The target is a SnoaL-like domain-containing protein from Cyanobacteriota, shown here as a sequence that may be one domain of it.

Target sequence: MLSSQSSKSVDDLGDFTIEGISEATILQYFQSLNAGDFDATAALFAEDGVMHPPFESEIVGRDAIATYLKQEAQDIKAYPRQGIAETLENGEIQFQVTGKAQTSWCGVNVLWQFILNQQKQILYIKIKLLASPQELLNLRR

The starting design, a 64-residue minibinder: DEKEEIEAAFNFYLIETQMALNKWVRAVAESTGDEEIVEKAEKLRDEILESLEDKKNKTLALFD

The predicted pose of the binder on its target:
Amino acid sequence: MLSSQSSKSVDDLGDFTIEGISEATILQYFQSLNAGDFDATAALFAEDGVMHPPFESEIVGRDAIATYLKQEAQDIKAYPRQGIAETLENGEIQFQVTGKAQTSWCGVNVLWQFILNQQKQILYIKIKLLASPQELLNLRR
Amino acid sequence: DEKEEIEAAFNFYLIETQMALNKWVRAVAESTGDEEIVEKAEKLRDEILESLEDKKNKTLALFD
């Protein structure tokens, strides 16, 4: 099915829903990431936006984020499943999204923590892998 | 269950190792213009990851 189609990104979009999240910026982040369109992914950030990937220092700015994703995210697919949103007193919006990520070698549970500004650009994202022994114990609840 | 917990922990380690080895390969590529050396580093990285995946599968098989 997927191999016979010229619109594999469309198939991903057709099944790409996140329970509790309707914010277009969040959906577009995952859609563009999964399509391998890392320039589009980076464009969703504010000019000084920050990405904090697992096992890395924070990465600041659209160009650095695009470069990082081109180097490290080529074989990653994100499958966010559900999340919650909270509007902060300063008008920024916090999102906590959980789901899975898959590499060519393995899959892992992930927590994506976003902060968006009032213009719906990503100010900050932290990508937290939930496979540590401590987090596995917490997930068993 | 116990098997699922072990697999998740191994995958966490496997991803961390994959990222570290990718950085090592990039450092090799930045230090030389010799494409043959870079290709060898890429092959060594892949061999290490394959060995870890094999060890993961063998460990999980103990719980079958």

The site spans loops, strands and a helix of the target. It offers the nonpolar side chains of P54, F55, W105, C106, V108 and L129, along with the acidic E56, E72 and D75. The binder's first helix covers most of this surface, while its second helix meets target W105.

All structures and binding outcomes here come from computed predictions of the interface, not from measurements. Each candidate mutates the parent sequence, the best binder up to that point, and is compared with it.

What do A8G and F12Y, both in the first helix, do to complex formation?

Prediction: Complex formation is favoured, and both mutations join the parent sequence. Y12 keeps phenylalanine's contacts with target F55, L129 and A131 while adding a hydroxyl. G8 gives up target L136 and only grazes A131. Elsewhere, binder D46 meets target W105, and binder M19 leaves target P54. Neither mutation can be credited alone.

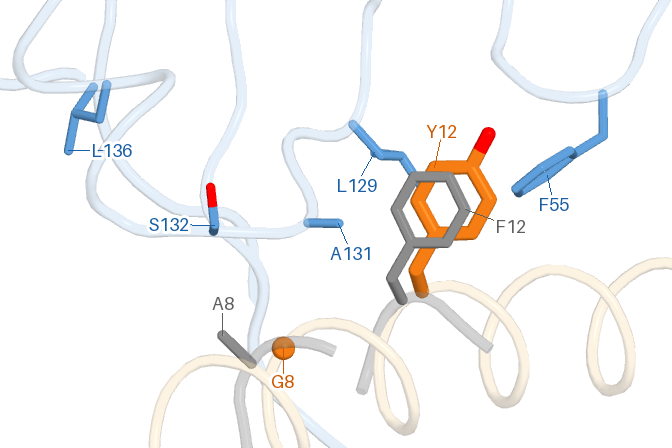
A8G and F12Y near target F55, L129, A131 and L136, with old side chains gray, new ones orange and target residues blue. In every panel, a dashed line is a polar contact in that particular model; the text follows the consensus of the predictions, so the two can differ.

Do G8E and L14A weaken or strengthen the binder's grip?

Prediction: They weaken it. E8 gains a hydrogen bond to target N109, but A14 loses leucine's contact with target C106. The new bond may not repay the lost nonpolar packing.

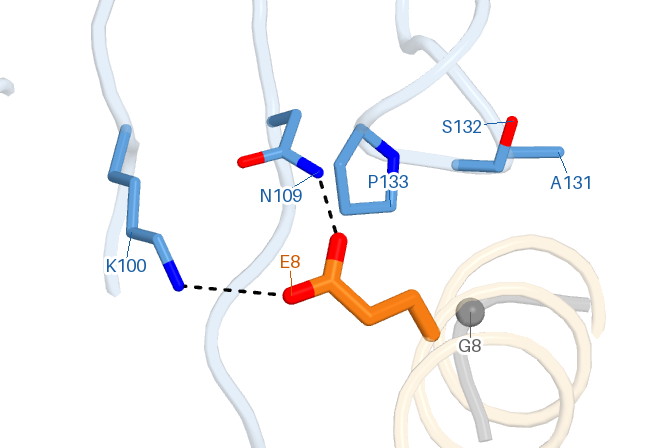
G8E with target K100, N109 and A131.

Gain, loss or no change from E16D and N22Q in the first helix?

Prediction: A large loss. In the parent sequence, E16 rests against target F55 and N22 brushes target E72. One side chain gets shorter and the other longer, but the candidate cannot be placed reliably on the target, so the cause stays open.

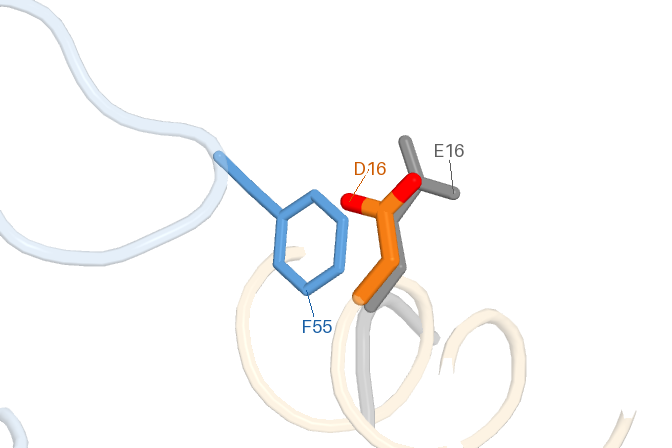
E16D beside target F55.

Do N11E in the first helix and E53K in the second improve affinity?

Prediction: No, affinity drops. N11 lies against target C106 and hydrogen-bonds to the G107 backbone, whereas E11 touches target G107 and V108 without that bond. Glutamate lacks asparagine's hydrogen-bond donor, which may matter here. Binder position 53 stays in only faint contact with the target.

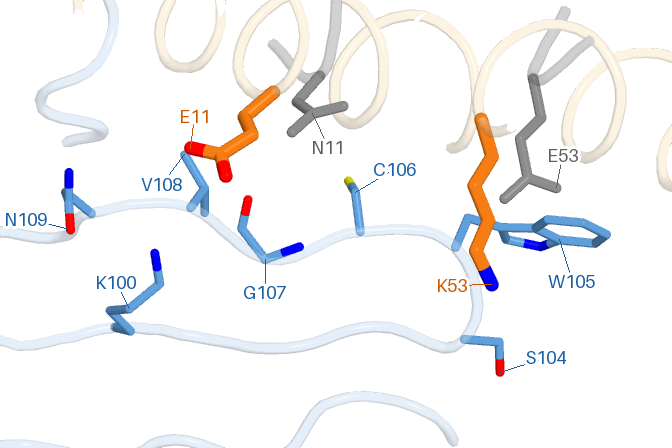
N11E and E53K around target W105, C106, G107 and V108.

Are R26Q in the first helix and L49M in the second bad news for binding?

Prediction: Yes, very bad news. R26Q removes the charge behind a salt bridge to target E72, and L49M puts a more flexible chain where leucine meets target W105. No trustworthy complex emerges, and the two effects cannot be separated.

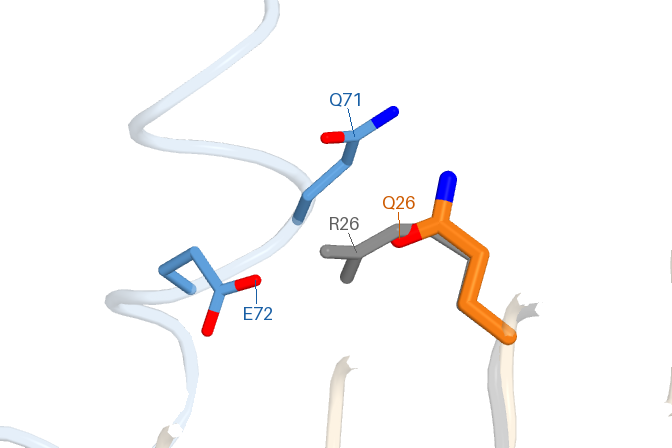
R26Q near target Q71 and E72, with the candidate laid onto the parent's pose.

How do I15R and D46L affect complex formation?

Prediction: It is strongly disfavoured. I15 nestles among target C106, V108 and L129, and D46, in the second helix, touches target W105. A long, charged arginine probably suits the nonpolar patch poorly, though there is no dependable model of this complex and D46L may contribute.

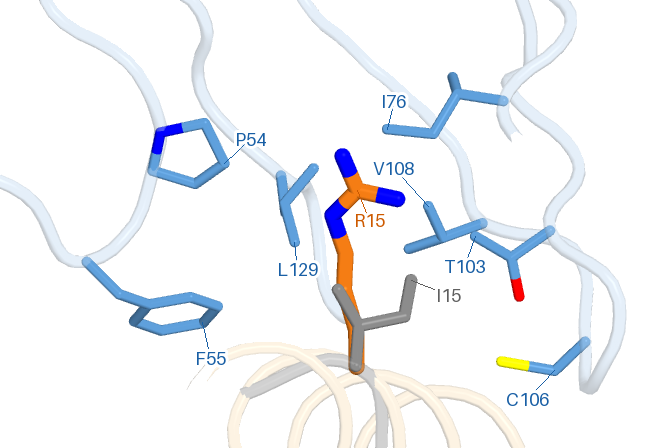
I15R among target C106, V108 and L129, with the candidate superimposed on the parent's pose.

Is the grip tighter or looser with Y12L and L49F?

Prediction: Looser. L12 keeps target L129 and A131 and adds L130, but no longer reaches F55. F49 still meets target W105, while binder D46 loses that contact and binder Q18 loses a hydrogen bond to target T103. Any of these losses could matter.

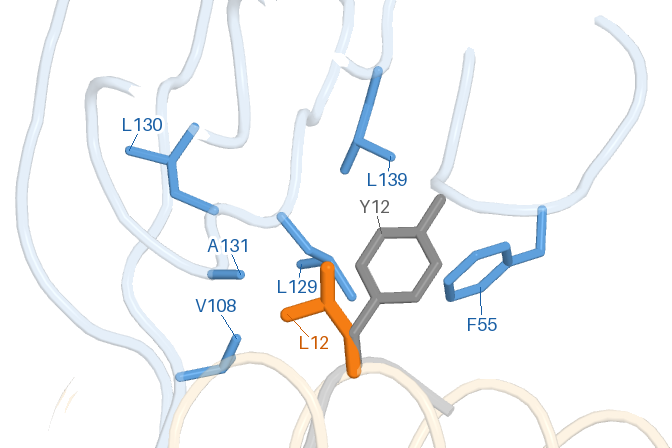
Y12L with target F55, L129, L130 and A131.

Do L14I and E50Q bring a gain, a loss or no change?

Prediction: A gain, and both mutations are carried forward. Position 14 still contacts target C106, and position 50, in the second helix, still contacts target W105. The contacts do not explain the improvement, although a better-fitting branch or a neutral amide beside the tryptophan might.

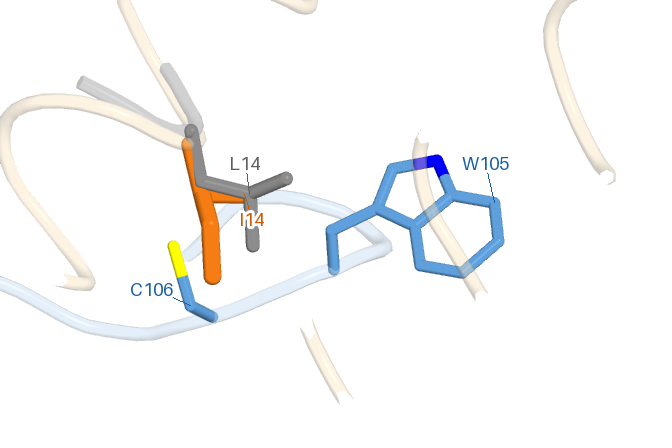
L14I next to target W105 and C106.

Does affinity improve with E5L and M19S in the first helix?

Prediction: No, it falls. M19 lies against target F55 and E56, which the small serine scarcely reaches, and position 5 is peripheral before and after. Binder I15 also loses target L129, and a backbone hydrogen bond between binder A9 and target A131 disappears. Reduced nonpolar packing is a plausible cause.

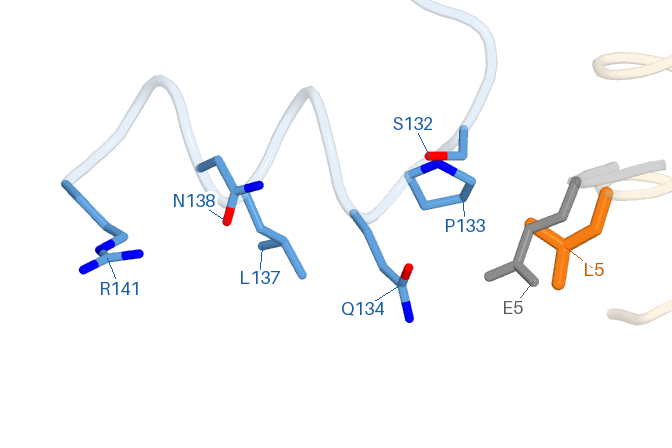
E5L near target S132, P133 and Q134.

Do Y12I and R26N spell trouble for binding?

Prediction: No, binding is about the same, and the parent sequence stays. I12 holds target F55, L129 and A131 and adds L130, suggesting that an aromatic ring is optional. N26 gives up the salt bridge to target E72, and binder A9 loses its backbone bond to target A131. Either these losses cost little or isoleucine offsets them.

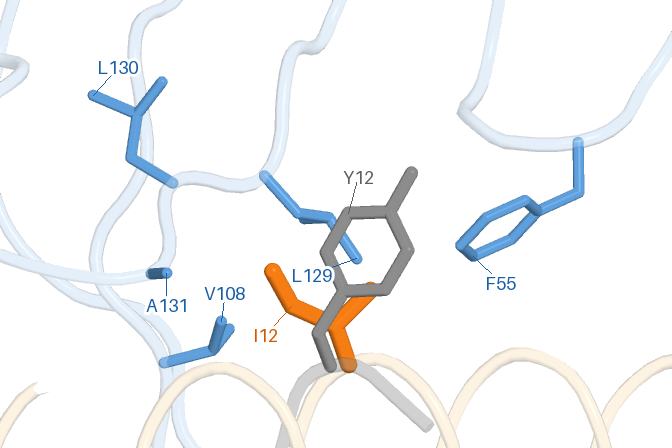
Y12I against target F55, L129, L130 and A131.

What happens to complex formation with N11D and L49P?

Prediction: It is strongly disfavoured, and no reliable bound arrangement is found. N11D replaces the amide that bonds to the backbone of target G107 with a charged group. L49P removes a leucine from beside target W105, and proline, lacking a backbone NH, may disrupt the second helix.

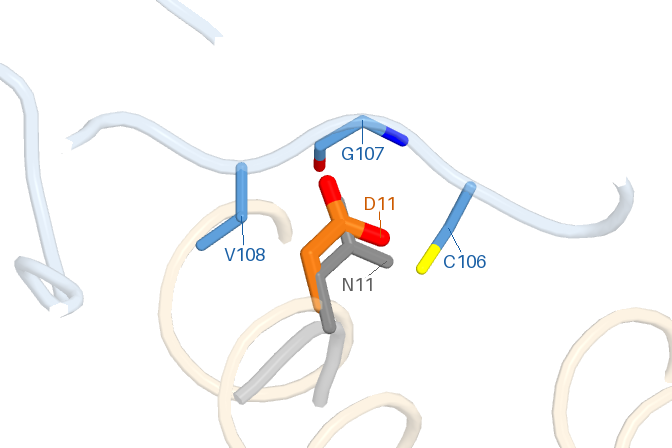
N11D beside target C106, G107 and V108.

Do G8A and R26Q strengthen or weaken the hold on the target?

Prediction: They weaken it greatly. A8, like glycine, only skims target A131. Q26 loses the salt bridge to target E72, and binder I15 loses contact with target T103. Both candidates carrying R26Q fare badly, yet the one with R26N holds level, so lost charge alone is an incomplete explanation.

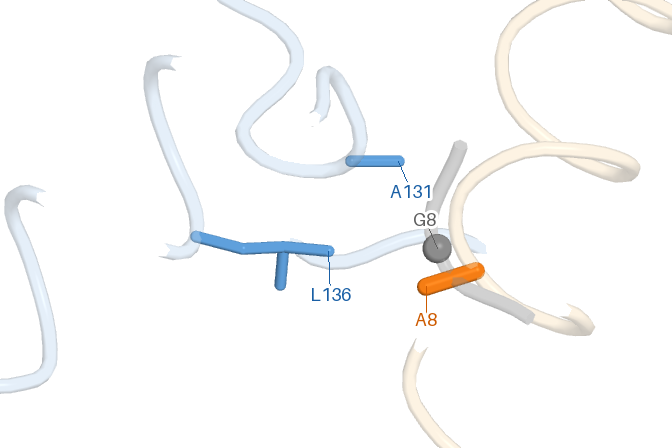
G8A near target A131 and L136.

Gain, loss or no change from E53V?

Prediction: A gain, and V53 enters the parent sequence. Glutamate hardly reaches target W105, whereas valine settles against it. This single mutation earns the credit, probably because a compact nonpolar side chain suits the broad indole ring.

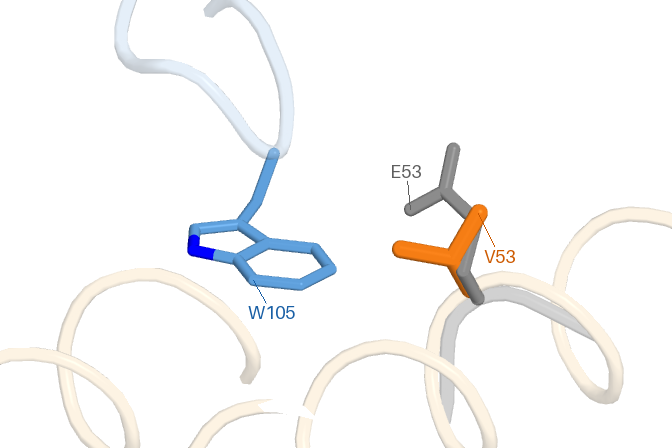
E53V beside target W105.

Do Q18Y in the first helix and D64Q at the binder's end raise affinity?

Prediction: No, affinity drops. Q18 hydrogen-bonds to target D75 and T103 and leans on W105. Tyrosine retains D75 and W105 but loses T103. Position 64 has no lasting target contact in either form, making the change at 18 the likelier cause.

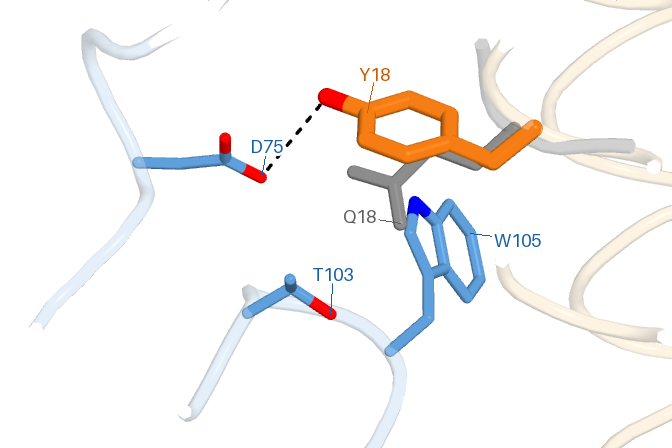
Q18Y with target D75, T103 and W105.

Is N11S bad news for binding?

Prediction: Yes, it is. Serine preserves the hydrogen bond to the backbone of target G107 but loses the contact with target C106. The bond alone therefore seems insufficient, with asparagine also supplying useful bulk.

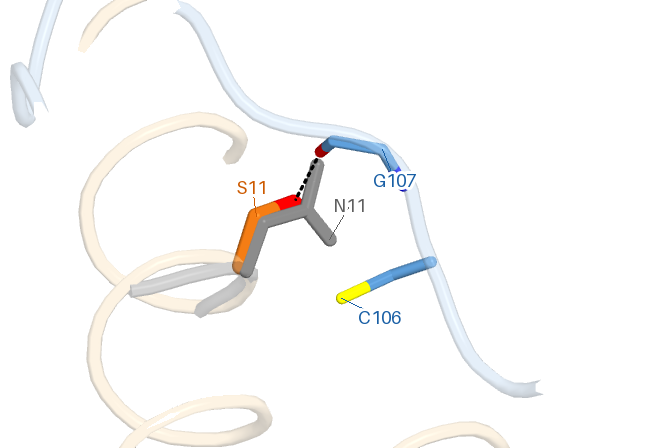
N11S next to target C106 and G107.

How does complex formation respond to Q18T and L49Y?

Prediction: It is strongly disfavoured. The shorter T18 still touches target W105 but loses the hydrogen bonds to target D75 and T103. Y49 adds a bond to the W105 backbone, yet binder D46 and Q50 come away from that tryptophan, and binder M19 from target P54. The added bond apparently cannot make up for this.

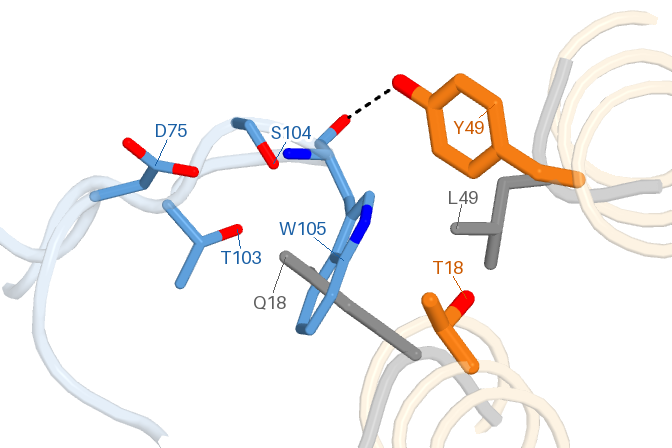
Q18T and L49Y around target D75, T103 and W105.

Do I14W and D46F loosen or tighten the grip?

Prediction: They loosen it greatly. W14 keeps target C106 and, like F46, contacts target W105. Binder N22 gains a hydrogen bond to target E72, but binder Q18 loses its bonds to target D75 and T103 and its contact with W105. The large rings may crowd Q18 out of place.

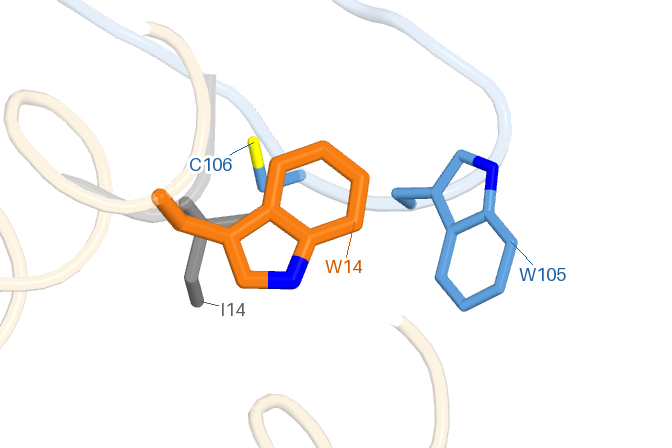
I14W against target W105 and C106.

Is there a gain, a loss or no change from A9W and M19F in the first helix?

Prediction: Essentially no change, so the parent sequence stays. W9 makes fuller contact with target A131 than alanine does. F19 keeps target P54 and F55 and trades E56 for I76, suggesting that another large nonpolar side chain can stand in for methionine.

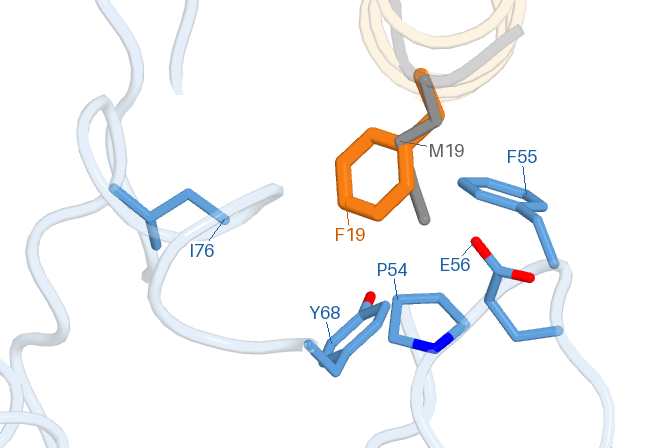
M19F among target P54, F55, E56 and I76.

Is affinity better with E16W and M19F?

Prediction: No, it is steady, and neither mutation is kept. W16 rests on target F55 as glutamate does. F19 contacts target F55 and I76 but leaves P54 and E56, while binder I15 picks up target F55. The extra aromatic bulk seems to rearrange the packing without improving it.

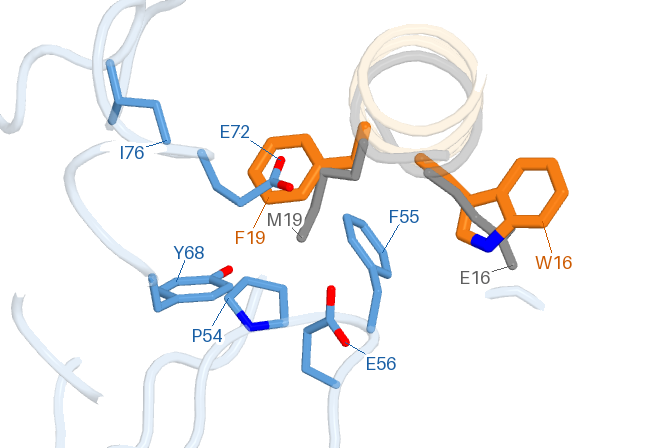
E16W and M19F near target P54, F55, E56 and I76.

The best design overall carries A8G, F12Y, L14I, E50Q and E53V. It is predicted to bind far better than the starting design, and its interface is modelled with confidence.

Final sequence: DEKEEIEGAFNYYIIETQMALNKWVRAVAESTGDEEIVEKAEKLRDEILQSLVDKKNKTLALFD

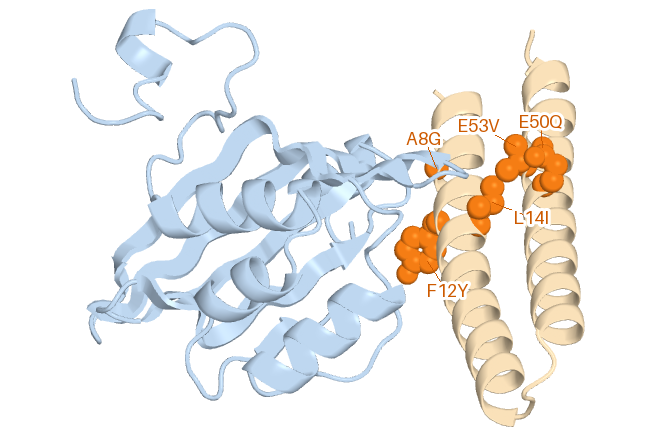
The whole final complex, with the target pale blue, the binder pale orange and side chains that differ from the start as orange spheres.

Along the binder's first helix, the predictions favour a nonpolar face: I14 on target C106, I15 among target C106, V108 and L129, and Y12 and M19 against target F55. Isoleucine at 12 and phenylalanine at 19 are tolerated in the pairings tried, and the best design has glycine at 8. Beside this face, amides appear best suited to the polar contacts, with N11 bonding to the backbone of target G107 and Q18 bridging target D75 and T103. Binder K23 and R26 pair with target E56 and E72, although K23 is untested and the evidence for needing a charge at 26 is mixed.

On the second helix, the predictions favour surrounding target W105 with D46, L49, Q50 and V53, with the clearest evidence for the small nonpolar valine. They disfavour candidates that shrink binder positions 11, 14 or 19, put a charge at 11 or 15, replace Q18 or L49, carry R26Q, pair E16D with N22Q, or place large rings at 14 and 46 together. Most of these warnings come from paired mutations, so they apply most firmly to the combinations tried.